User: The target is a BACON domain-containing protein from Flavobacterium, possibly just one domain of it, and the binder is a 76-residue minibinder.

Target: MSKIRVYFTFLLIGFSIISCDRNEDGKADDDIKLSKKDIIMESSQSSYTVETRSTDYWLNEIFLDGKATDLSTINNLGKNWIVVHPEYQVERKEDGKKIVITMNKNNSNADRILMITLQHGNYFDGIRVTQKK

Starting binder: RFPFFFDFFEGRLPSLRKYFDEYLKDGPDDDELTEDDVALFEAAAEDPEDPENQEILFDFYAFLSNYRRRLQLAQQ

Folding the sequences together gives this model.
């Protein structure tokens, strides 16, 4: 017996029961409540701020064009941190209420995709930034 | 249900593979993955474009991501 399948079967049953009572607008509860999930940025350097109504979540991973950034230098479980990468910067500030995304100029011949994934328990959500070439 | 996750899931397979391998090597003695778990993961990873396999891979990813969080908290 796979314990992973048993474990998530029990979680799905419990989650579904709770969600039915809480989901008045026809969807499962949104544990993070991002103000925007799909962002299109121009080729030039610029920043965009996303707000969350919940602060009880943490940074899971950040991917640039499918390549994960090493997060070992920050406390990604905290409500205030900054990830500095040669091509971007992502900051969580104001005690977890804001995520500020800065993309450096795109000097490549292709659109760049930055994915910021967030987590609360078994709930995952994310911000997709498409930076034009 | 998880449109952003499934849209890029194949790009996340290297992270998932890394977390899975680390758990097998260094995971807790009292909560080890079973032989059935390992077989399930490996079979799903061979065809990650199959939606049923993506659900299985997501379950492993969620499990391992929460384990990694517990390790980080224990080290604070």
């Amino acid at each position: 017996m796979s314990k992973i399948r048993v474990y998530f079967t029990f979680l799905l049953i419990g989650f579904s029961i709770i969600s039915c009572d809480r989901n008045e607008d026809g969807k499962a509860d949104d544990d993070i409540k991002l103000s925007k999930k799909d962002i299109i940025m121009e080729s030039s350097q610029s920043s965009y701020t996303v707000e969350t109504r919940s602060t009880d979540y943490w940074l899971n991973e950040i991917f640039l064009d499918g390549k994960a950034t090493d997060l070992s230098t920050i406390n990604n479980l905290g409500k205030n941190w900054i990830v500095v990468h040669p091509e971007y910067q992502v900051e969580r500030k104001e005690d977890g209420k804001k995520i500020v995304i800065t993309m450096n100029k795109n000097n490549s011949n292709a659109d760049r995709i930055l994915m910021i994934t967030l987590q609360h328990g078994n709930y995952f959500d994310g911000i997709r930034v498409t930076q034009k070439k | 249900r998880f449109p952003f996750f499934f849209d890029f899931f194949e790009g996340r397979l290297p992270s998932l593979r890394k977390y899975f391998d680390e758990y097998l090597k260094d995971g807790p003695d009292d909560d080890e993955l079973t032989e059935d778990d390992v077989a399930l993961f490996e079979a799903a990873a061979e065809d990650p474009e199959d939606p049923e396999n993506q659900e299985i891979l997501f379950d492993f990813y969620a499990f391992l991501s929460n384990y990694r969080r517990r390790l980080q908290l224990a080290q604070q």

How does this design sit?

Model: Helices 1 and 3 lie against the target's strands. In helix 1, Phe4 packs on target Met115, Asp7 pairs with target Arg128, and Ser15 and Tyr19 hydrogen-bond to target Glu61. In helix 3, Phe58, Tyr61 and Ala62 gather around target Phe124, while Arg69, Gln72 and Leu73 cover target Leu77. Helix 2 and the preceding loop meet the target's N-terminal segment.

All structures and binding effects here are computed, not measured. Each trial makes replacements in the binder and is compared with the reference, the best design so far.

User: Tell me whether Asp7→Leu, Leu40→Met and Phe58→Asp leave binding better or worse.

Model: Far worse, by prediction, with no reliable pose. Leu7 cannot keep the salt bridge to target Arg128, and Asp58 puts a charge where a ring met target Phe124. Either could matter. Leu40, in helix 2, only grazed the target.

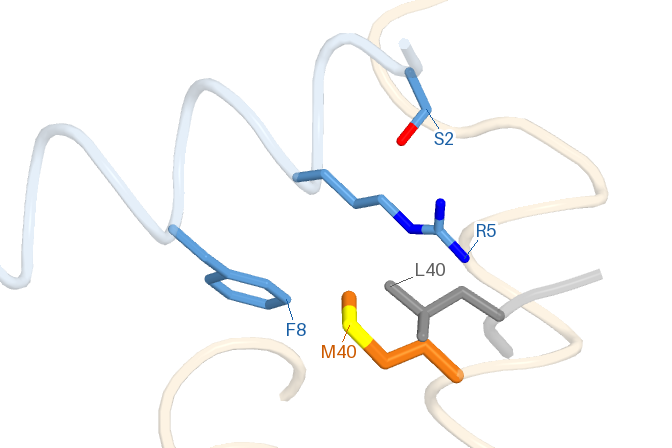
Leu40→Met near target Ser2, Arg5 and Phe8, with the old side chain gray, the new one orange and target residues blue. Each close-up shows one of several predicted models, with close polar atoms joined by dashes; the text counts only contacts that most of the models share.

User: Does the variant with Leu33→Arg, Asn66→Asp, Arg69→Met and Gln72→Glu lose affinity?

Model: Yes, predicted affinity falls sharply, and the placement becomes uncertain. Asn66 hydrogen-bonded to target Gln119, Asn122 and the Gly121 backbone, and aspartate lacks its donor group. The other replacements alter contacts with target Ile4, Trp58, Asn76 and Leu77, so no single cause stands out.

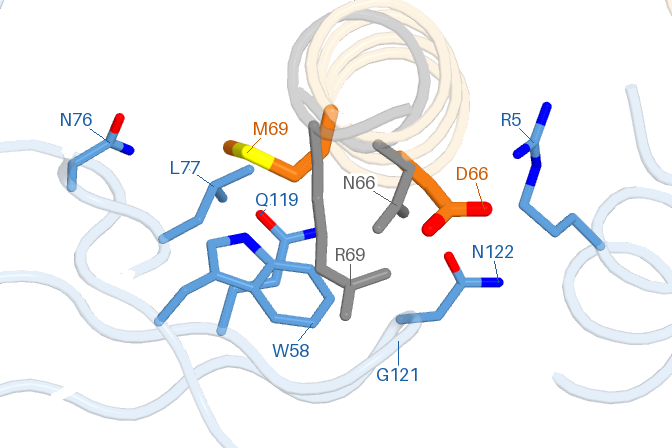
Asn66→Asp and Arg69→Met with target Trp58, Leu77, Gln119, Gly121 and Asn122.

User: Are Phe9→Leu, Gly11→Ile and Asp37→Glu likely to hurt the interaction?

Model: No, they should help, and this becomes the reference. In a shifted pose, Ile11 in helix 1 packs on target Phe63, Gly66 and Met115, plausibly covering a greasy patch that glycine hardly reached. Glu37 in helix 2 gives up hydrogen bonds to target Ser2 and the nearby backbone, and rests on target Ile4 and Arg5. Position 9 has no lasting contact. The credit cannot be divided.

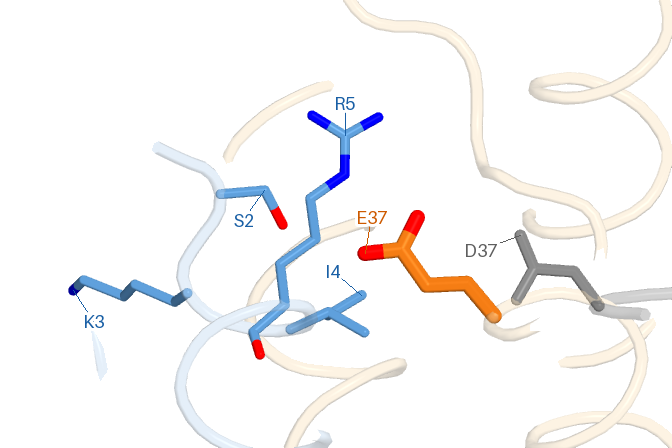
Asp37→Glu beside target Ser2, Lys3, Ile4 and Arg5.

User: Which better describes the variant with Phe2→Thr, Phe6→Ser, Glu37→Tyr and Phe60→Lys: stronger or weaker than the reference?

Model: Much weaker, as modelled. Positions 37 and 60 both let go of target Ile4, the pose moves, and binder Tyr61 stops packing on target Asn60. Phe2 and Phe6 had little or no target contact, but removing three aromatic rings may also unsettle the binder's fold.

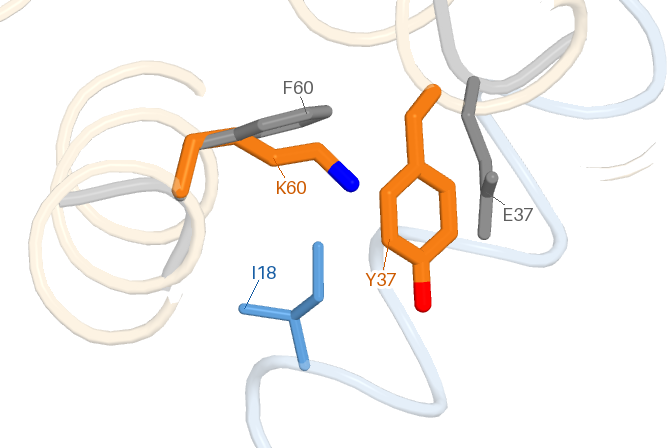
Glu37→Tyr and Phe60→Lys near target Ile18, with the old binder overlaid on the new pose.

User: If the Gln72→Lys variant were made, would it lose grip?

Model: No, its grip is predicted to tighten, making it the new reference. This helix 3 position keeps its hydrogen bond to target Asn76 and its packing on Leu77, and adds bonds to the target backbone at Leu71 and Ile74. Lysine's long, positively tipped chain probably suits that loop's carbonyl oxygens. The pose adjusts, costing packing on target Asn60 and Ile4.

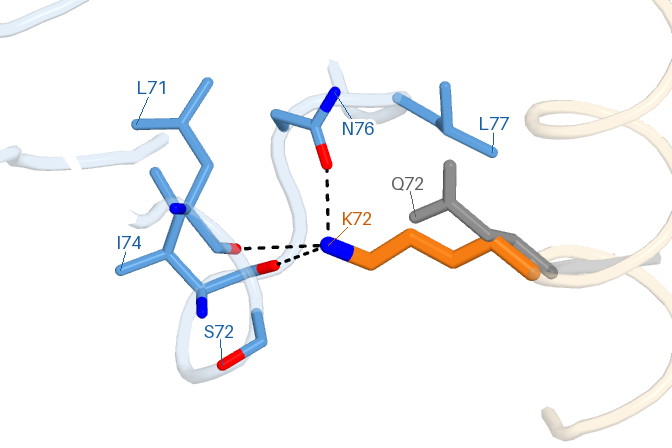
Gln72→Lys against target Leu71, Ile74, Asn76 and Leu77.

User: Do Ile11→Leu, Leu33→Ile and Ser65→Asp make this a weaker binder?

Model: Yes, far weaker in the prediction, which finds no dependable pose. Ser65 in helix 3 lay against target Phe124, an awkward neighbour for a charge. Leucine may also fit target Phe63 and Met115 differently from isoleucine. Loop residue Leu33 had no stable contact to lose.

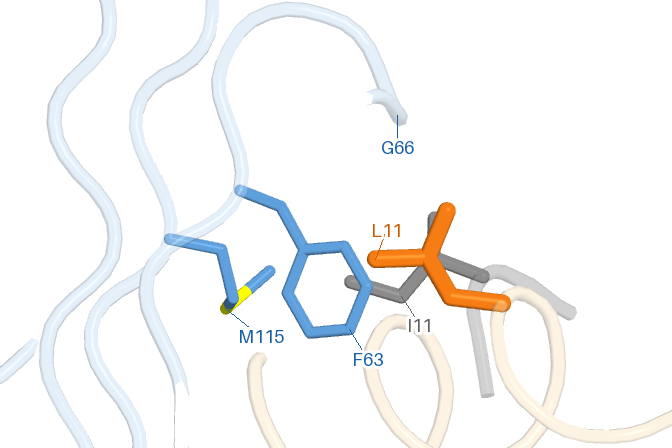
Ile11→Leu beside target Phe63, Gly66 and Met115.

User: Tell me whether Glu32→Asp, Leu33→Val and Glu37→Gln leave binding better or worse.

Model: Worse, the prediction says. Glu37 rested on target Lys3, whereas neutral Gln37 only brushes target Tyr7, so lost charge attraction may contribute. Loop positions 32 and 33 stay clear of the target. The pose shifts and binder Phe2 reaches target Phe124 and Asp125, without making up the loss.

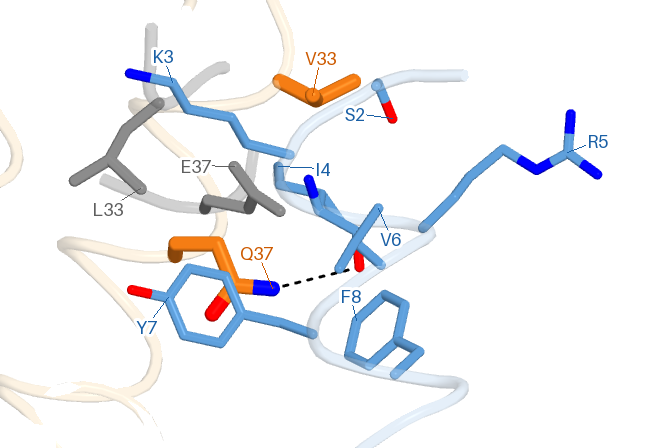
Glu37→Gln and Leu33→Val along target Ser2 through Phe8.

User: Does the Phe20→Tyr variant lose affinity?

Model: No, predicted affinity is about preserved, and the reference stays. Neither ring at this helix 1 position engages the target, so the added hydroxyl has no partner there.

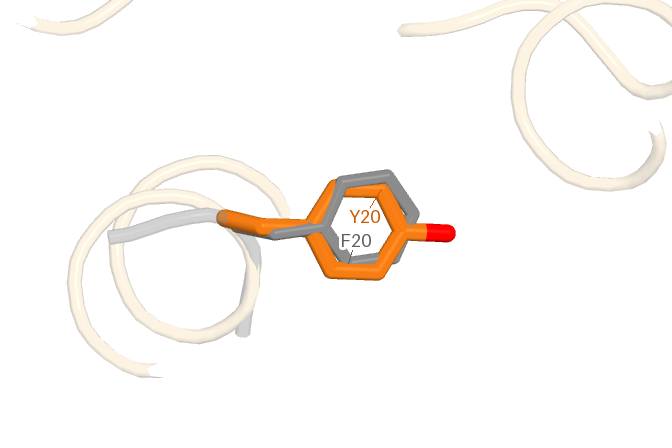
Phe20→Tyr, with no target residue close enough to draw.

User: Is Lys18→Arg likely to hurt the interaction?

Model: No, it probably stays about the same, so the replacement is not kept. Both side chains are positive, and neither holds the target from this spot in helix 1. Elsewhere, new contacts with target Ser2, Ile4 and Tyr123 accompany the loss of binder Tyr19's hydrogen bond to target Glu61.

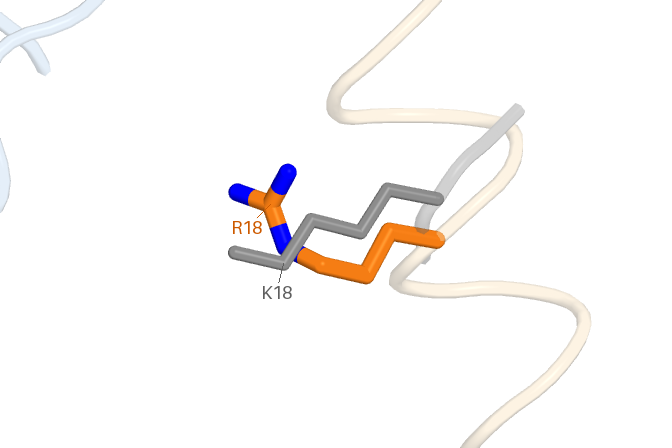
Lys18→Arg, with no target residue near enough to show.

User: Is the variant with Ile11→Tyr, Asp31→His and Lys72→Asn stronger or weaker?

Model: Far weaker, as computed, with a shifted pose. The shorter Asn72 keeps target Asn76 and Leu77 but loses the backbone bonds to Leu71 and Ile74, a plausible cost. Tyr11 touches more of the target, including Ile113, though more contact need not mean a better fit. Loop position 31 stays unengaged.

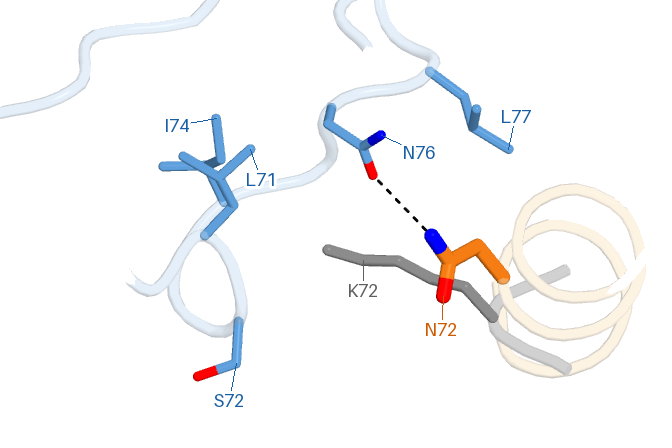
Lys72→Asn with target Leu71, Ile74, Asn76 and Leu77.

User: Would the Glu35→Ala variant lose grip?

Model: Yes, its predicted grip loosens greatly. Neither residue at this helix 2 position has a steady target contact, so direct contacts do not explain it. The pose moves, separating binder Phe8 from target Met115 and binder Lys72 from the target's Leu71 backbone.

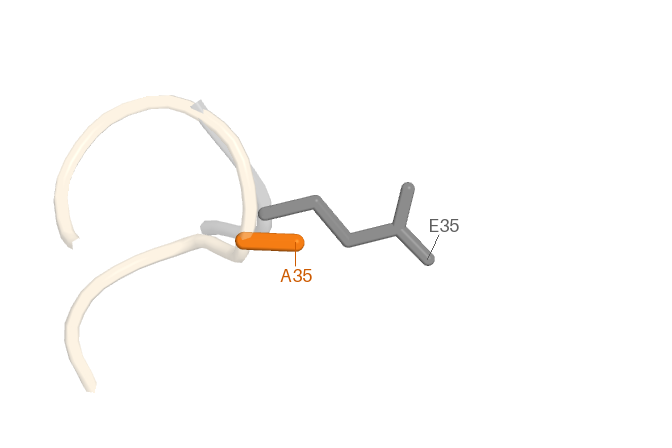
Glu35→Ala, with the old binder overlaid on the new pose and no target residue nearby.

User: Does Ser65→Asn make this a weaker binder?

Model: Yes, it is predicted to be much weaker, with no trustworthy pose. Asparagine is neutral, so charge cannot be the explanation here. More likely the space beside target Phe124 is too tight for anything much larger than serine, which would also fit the earlier aspartate result.

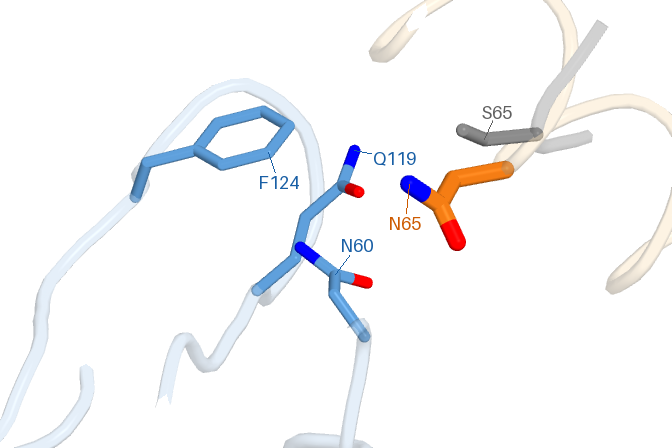
Ser65→Asn among target Asn60, Gln119 and Phe124.

User: Tell me whether Tyr19→Lys, Asp31→Ser, Glu37→Asp and Phe63→Val leave binding better or worse.

Model: Far worse, by prediction. Lys19 trades tyrosine's hydrogen bond and packing for a salt bridge to target Glu61, while Asp37 leaves target Lys3 and only grazes Ile4. Binder positions 31 and 63 make no steady contact. In the shifted pose, binder Phe2 and Phe4 gain contacts, but Ile11 comes off target Phe63 and Met115, perhaps the greater cost.

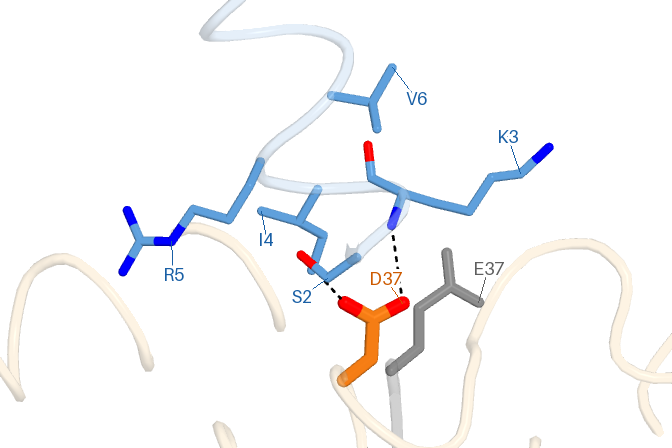
Glu37→Asp beside target Ser2 through Val6.

User: Does the variant with Arg1→Gln, Tyr23→Arg, Asp31→Glu and Phe63→Leu lose affinity?

Model: Yes, a great deal of predicted affinity. None of the original residues held the target, and Gln1 and Glu31 barely reach it. The effect looks indirect: the binder shifts, gaining contacts through Phe2 and Phe4, while helix 1 loses those from Ile11, Arg12 and Ser15 to target Met115, Thr117 and Glu61.

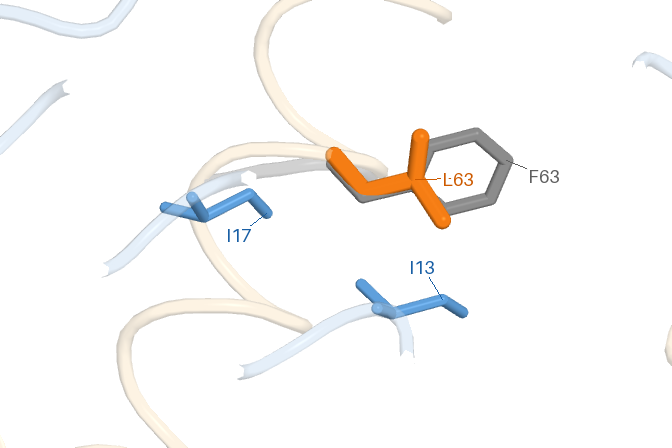
Phe63→Leu near target Ile13 and Ile17, with the old binder overlaid on the new pose.

User: Are Asp31→Ser, Leu33→Ile and Phe63→Val likely to hurt the interaction?

Model: Yes, they likely hurt it badly. The two loop positions stay out of contact. Val63 in helix 3 finds target Phe8 and binder Arg12 pairs with target Glu61, but the pose has moved. These gains do not explain the decline. Binder Phe63 may support the fold, though Asp31 changes every time it does.

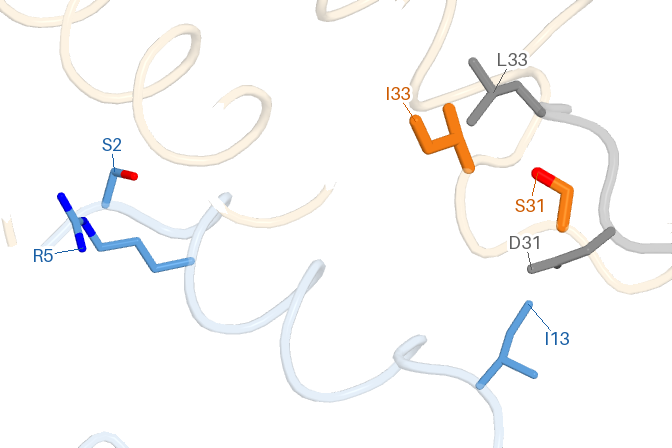
Asp31→Ser and Leu33→Ile near target Ser2, Arg5 and Ile13.

User: Is the variant with Phe4→Met, Phe58→Pro, Ser65→Gln and Gln76→Arg stronger or weaker?

Model: Much weaker in the prediction, without a credible pose. Binder Phe4 covered target Met115, Asp125 and Gly126, Phe58 and Ser65 met target Phe124, and the terminal Gln76 bonded to target Asn75. Losing two rings, putting proline in a helix and enlarging position 65 could each contribute.

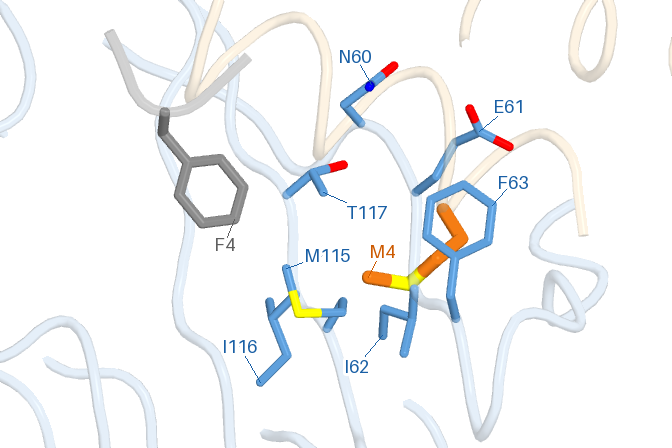
Phe4→Met near target Phe63, Met115 and Thr117, with the variant overlaid on the earlier pose.

User: Would the Tyr61→Phe variant lose grip?

Model: Yes, its modelled grip loosens greatly. The ring still packs on target Phe124, but the hydrogen bonds to target Asn60 and Glu61 disappear. Only the hydroxyl differs, which strongly suggests that those bonds anchor helix 3.

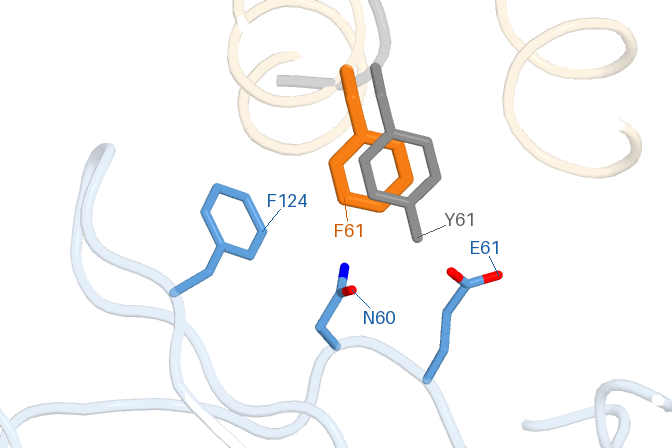
Tyr61→Phe with target Asn60, Glu61 and Phe124.

User: Do Phe4→Lys, Glu55→Asp and Tyr61→Glu make this a weaker binder?

Model: Yes, far weaker by prediction, and no pose is convincing. Lys4 puts a charge where a ring covered target Met115. Binder position 61 loses both ring and hydroxyl, and its new carboxylate may repel target Glu61. Glu55 in helix 3 had no lasting contact.

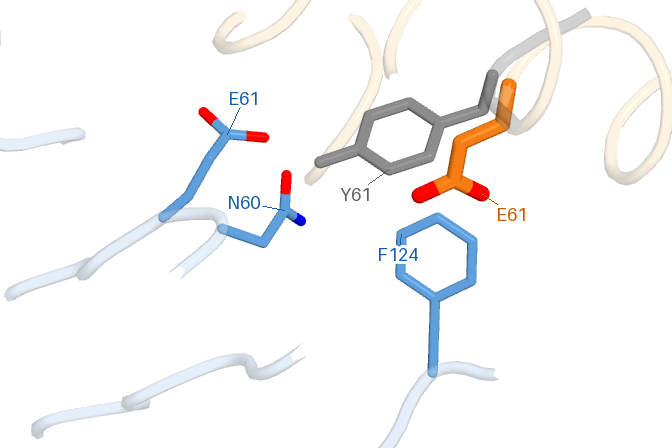
Tyr61→Glu near target Asn60, Glu61 and Phe124, with the variant overlaid on the earlier pose.

User: Tell me whether Pro3→Gly, Phe8→Asn, Lys18→Arg and Ala45→Leu leave binding better or worse.

Model: Better, as predicted, and this becomes the reference. In helix 1, Phe8 packed on target Met115 and Arg128, whereas Asn8 hydrogen-bonds to Arg128, a natural partner for an amide oxygen. Arg18, which changed little alone, just brushes target Glu61. Gly3 in the opening loop and Leu45 in helix 2 make no steady contact. The pose shifts, binder Phe4 gains target Phe124, and Ser65 takes over from Asn66 in bonding to target Gln119. No one replacement can claim the gain.

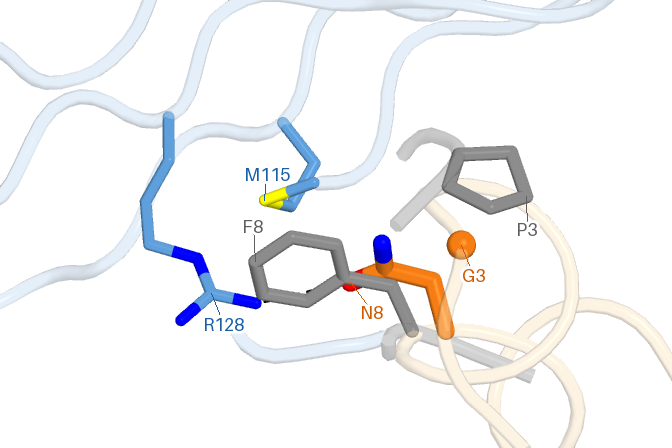
Phe8→Asn and Pro3→Gly with target Met115 and Arg128.

User: Which design is best overall, and what does this target want?

Model: The best carries Pro3→Gly, Phe8→Asn, Phe9→Leu, Gly11→Ile, Lys18→Arg, Asp37→Glu, Ala45→Leu and Gln72→Lys. It is predicted to bind far better than the start, with a confidently modelled interface.

Final binder: RFGFFFDNLEIRLPSLRRYFDEYLKDGPDDDELTEDEVALFEAALEDPEDPENQEILFDFYAFLSNYRRRLKLAQQ

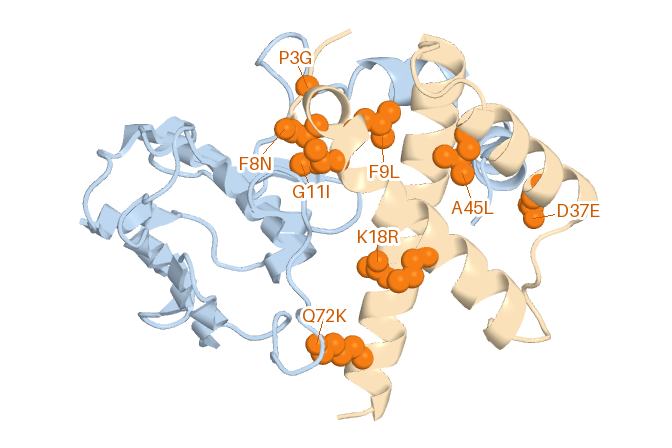
The whole final complex, with the target pale blue, the binder pale orange and side chains that differ from the start as orange spheres.

The predictions favor nonpolar cover for the target's strands, edged with hydrogen bonds. Binder Phe4, Phe5, Phe58, Tyr61 and Ala62 surround target Phe124, and Ile11 covers target Phe63 and Met115. Single replacements give the clearest preferences: tyrosine at 61 for target Asn60 and Glu61, small serine at 65, and lysine at 72 for the target's loop backbone.

With less direct evidence, they favor Asn8 for target Arg128, Ser15 for target Glu61, Glu37 for target Arg5, Asn66 for target Gly121 and Asn122, and Arg69 and Leu73 over target Leu77.

They weigh against removing the Tyr61 hydroxyl or enlarging Ser65 and, from combined replacements only, against charges at 4, 58 or 61 and a shorter side chain at 72. Conservative replacements at 18 and 20 appear tolerated, but a lack of target contact does not make a position safe to change, as binder Glu35 shows.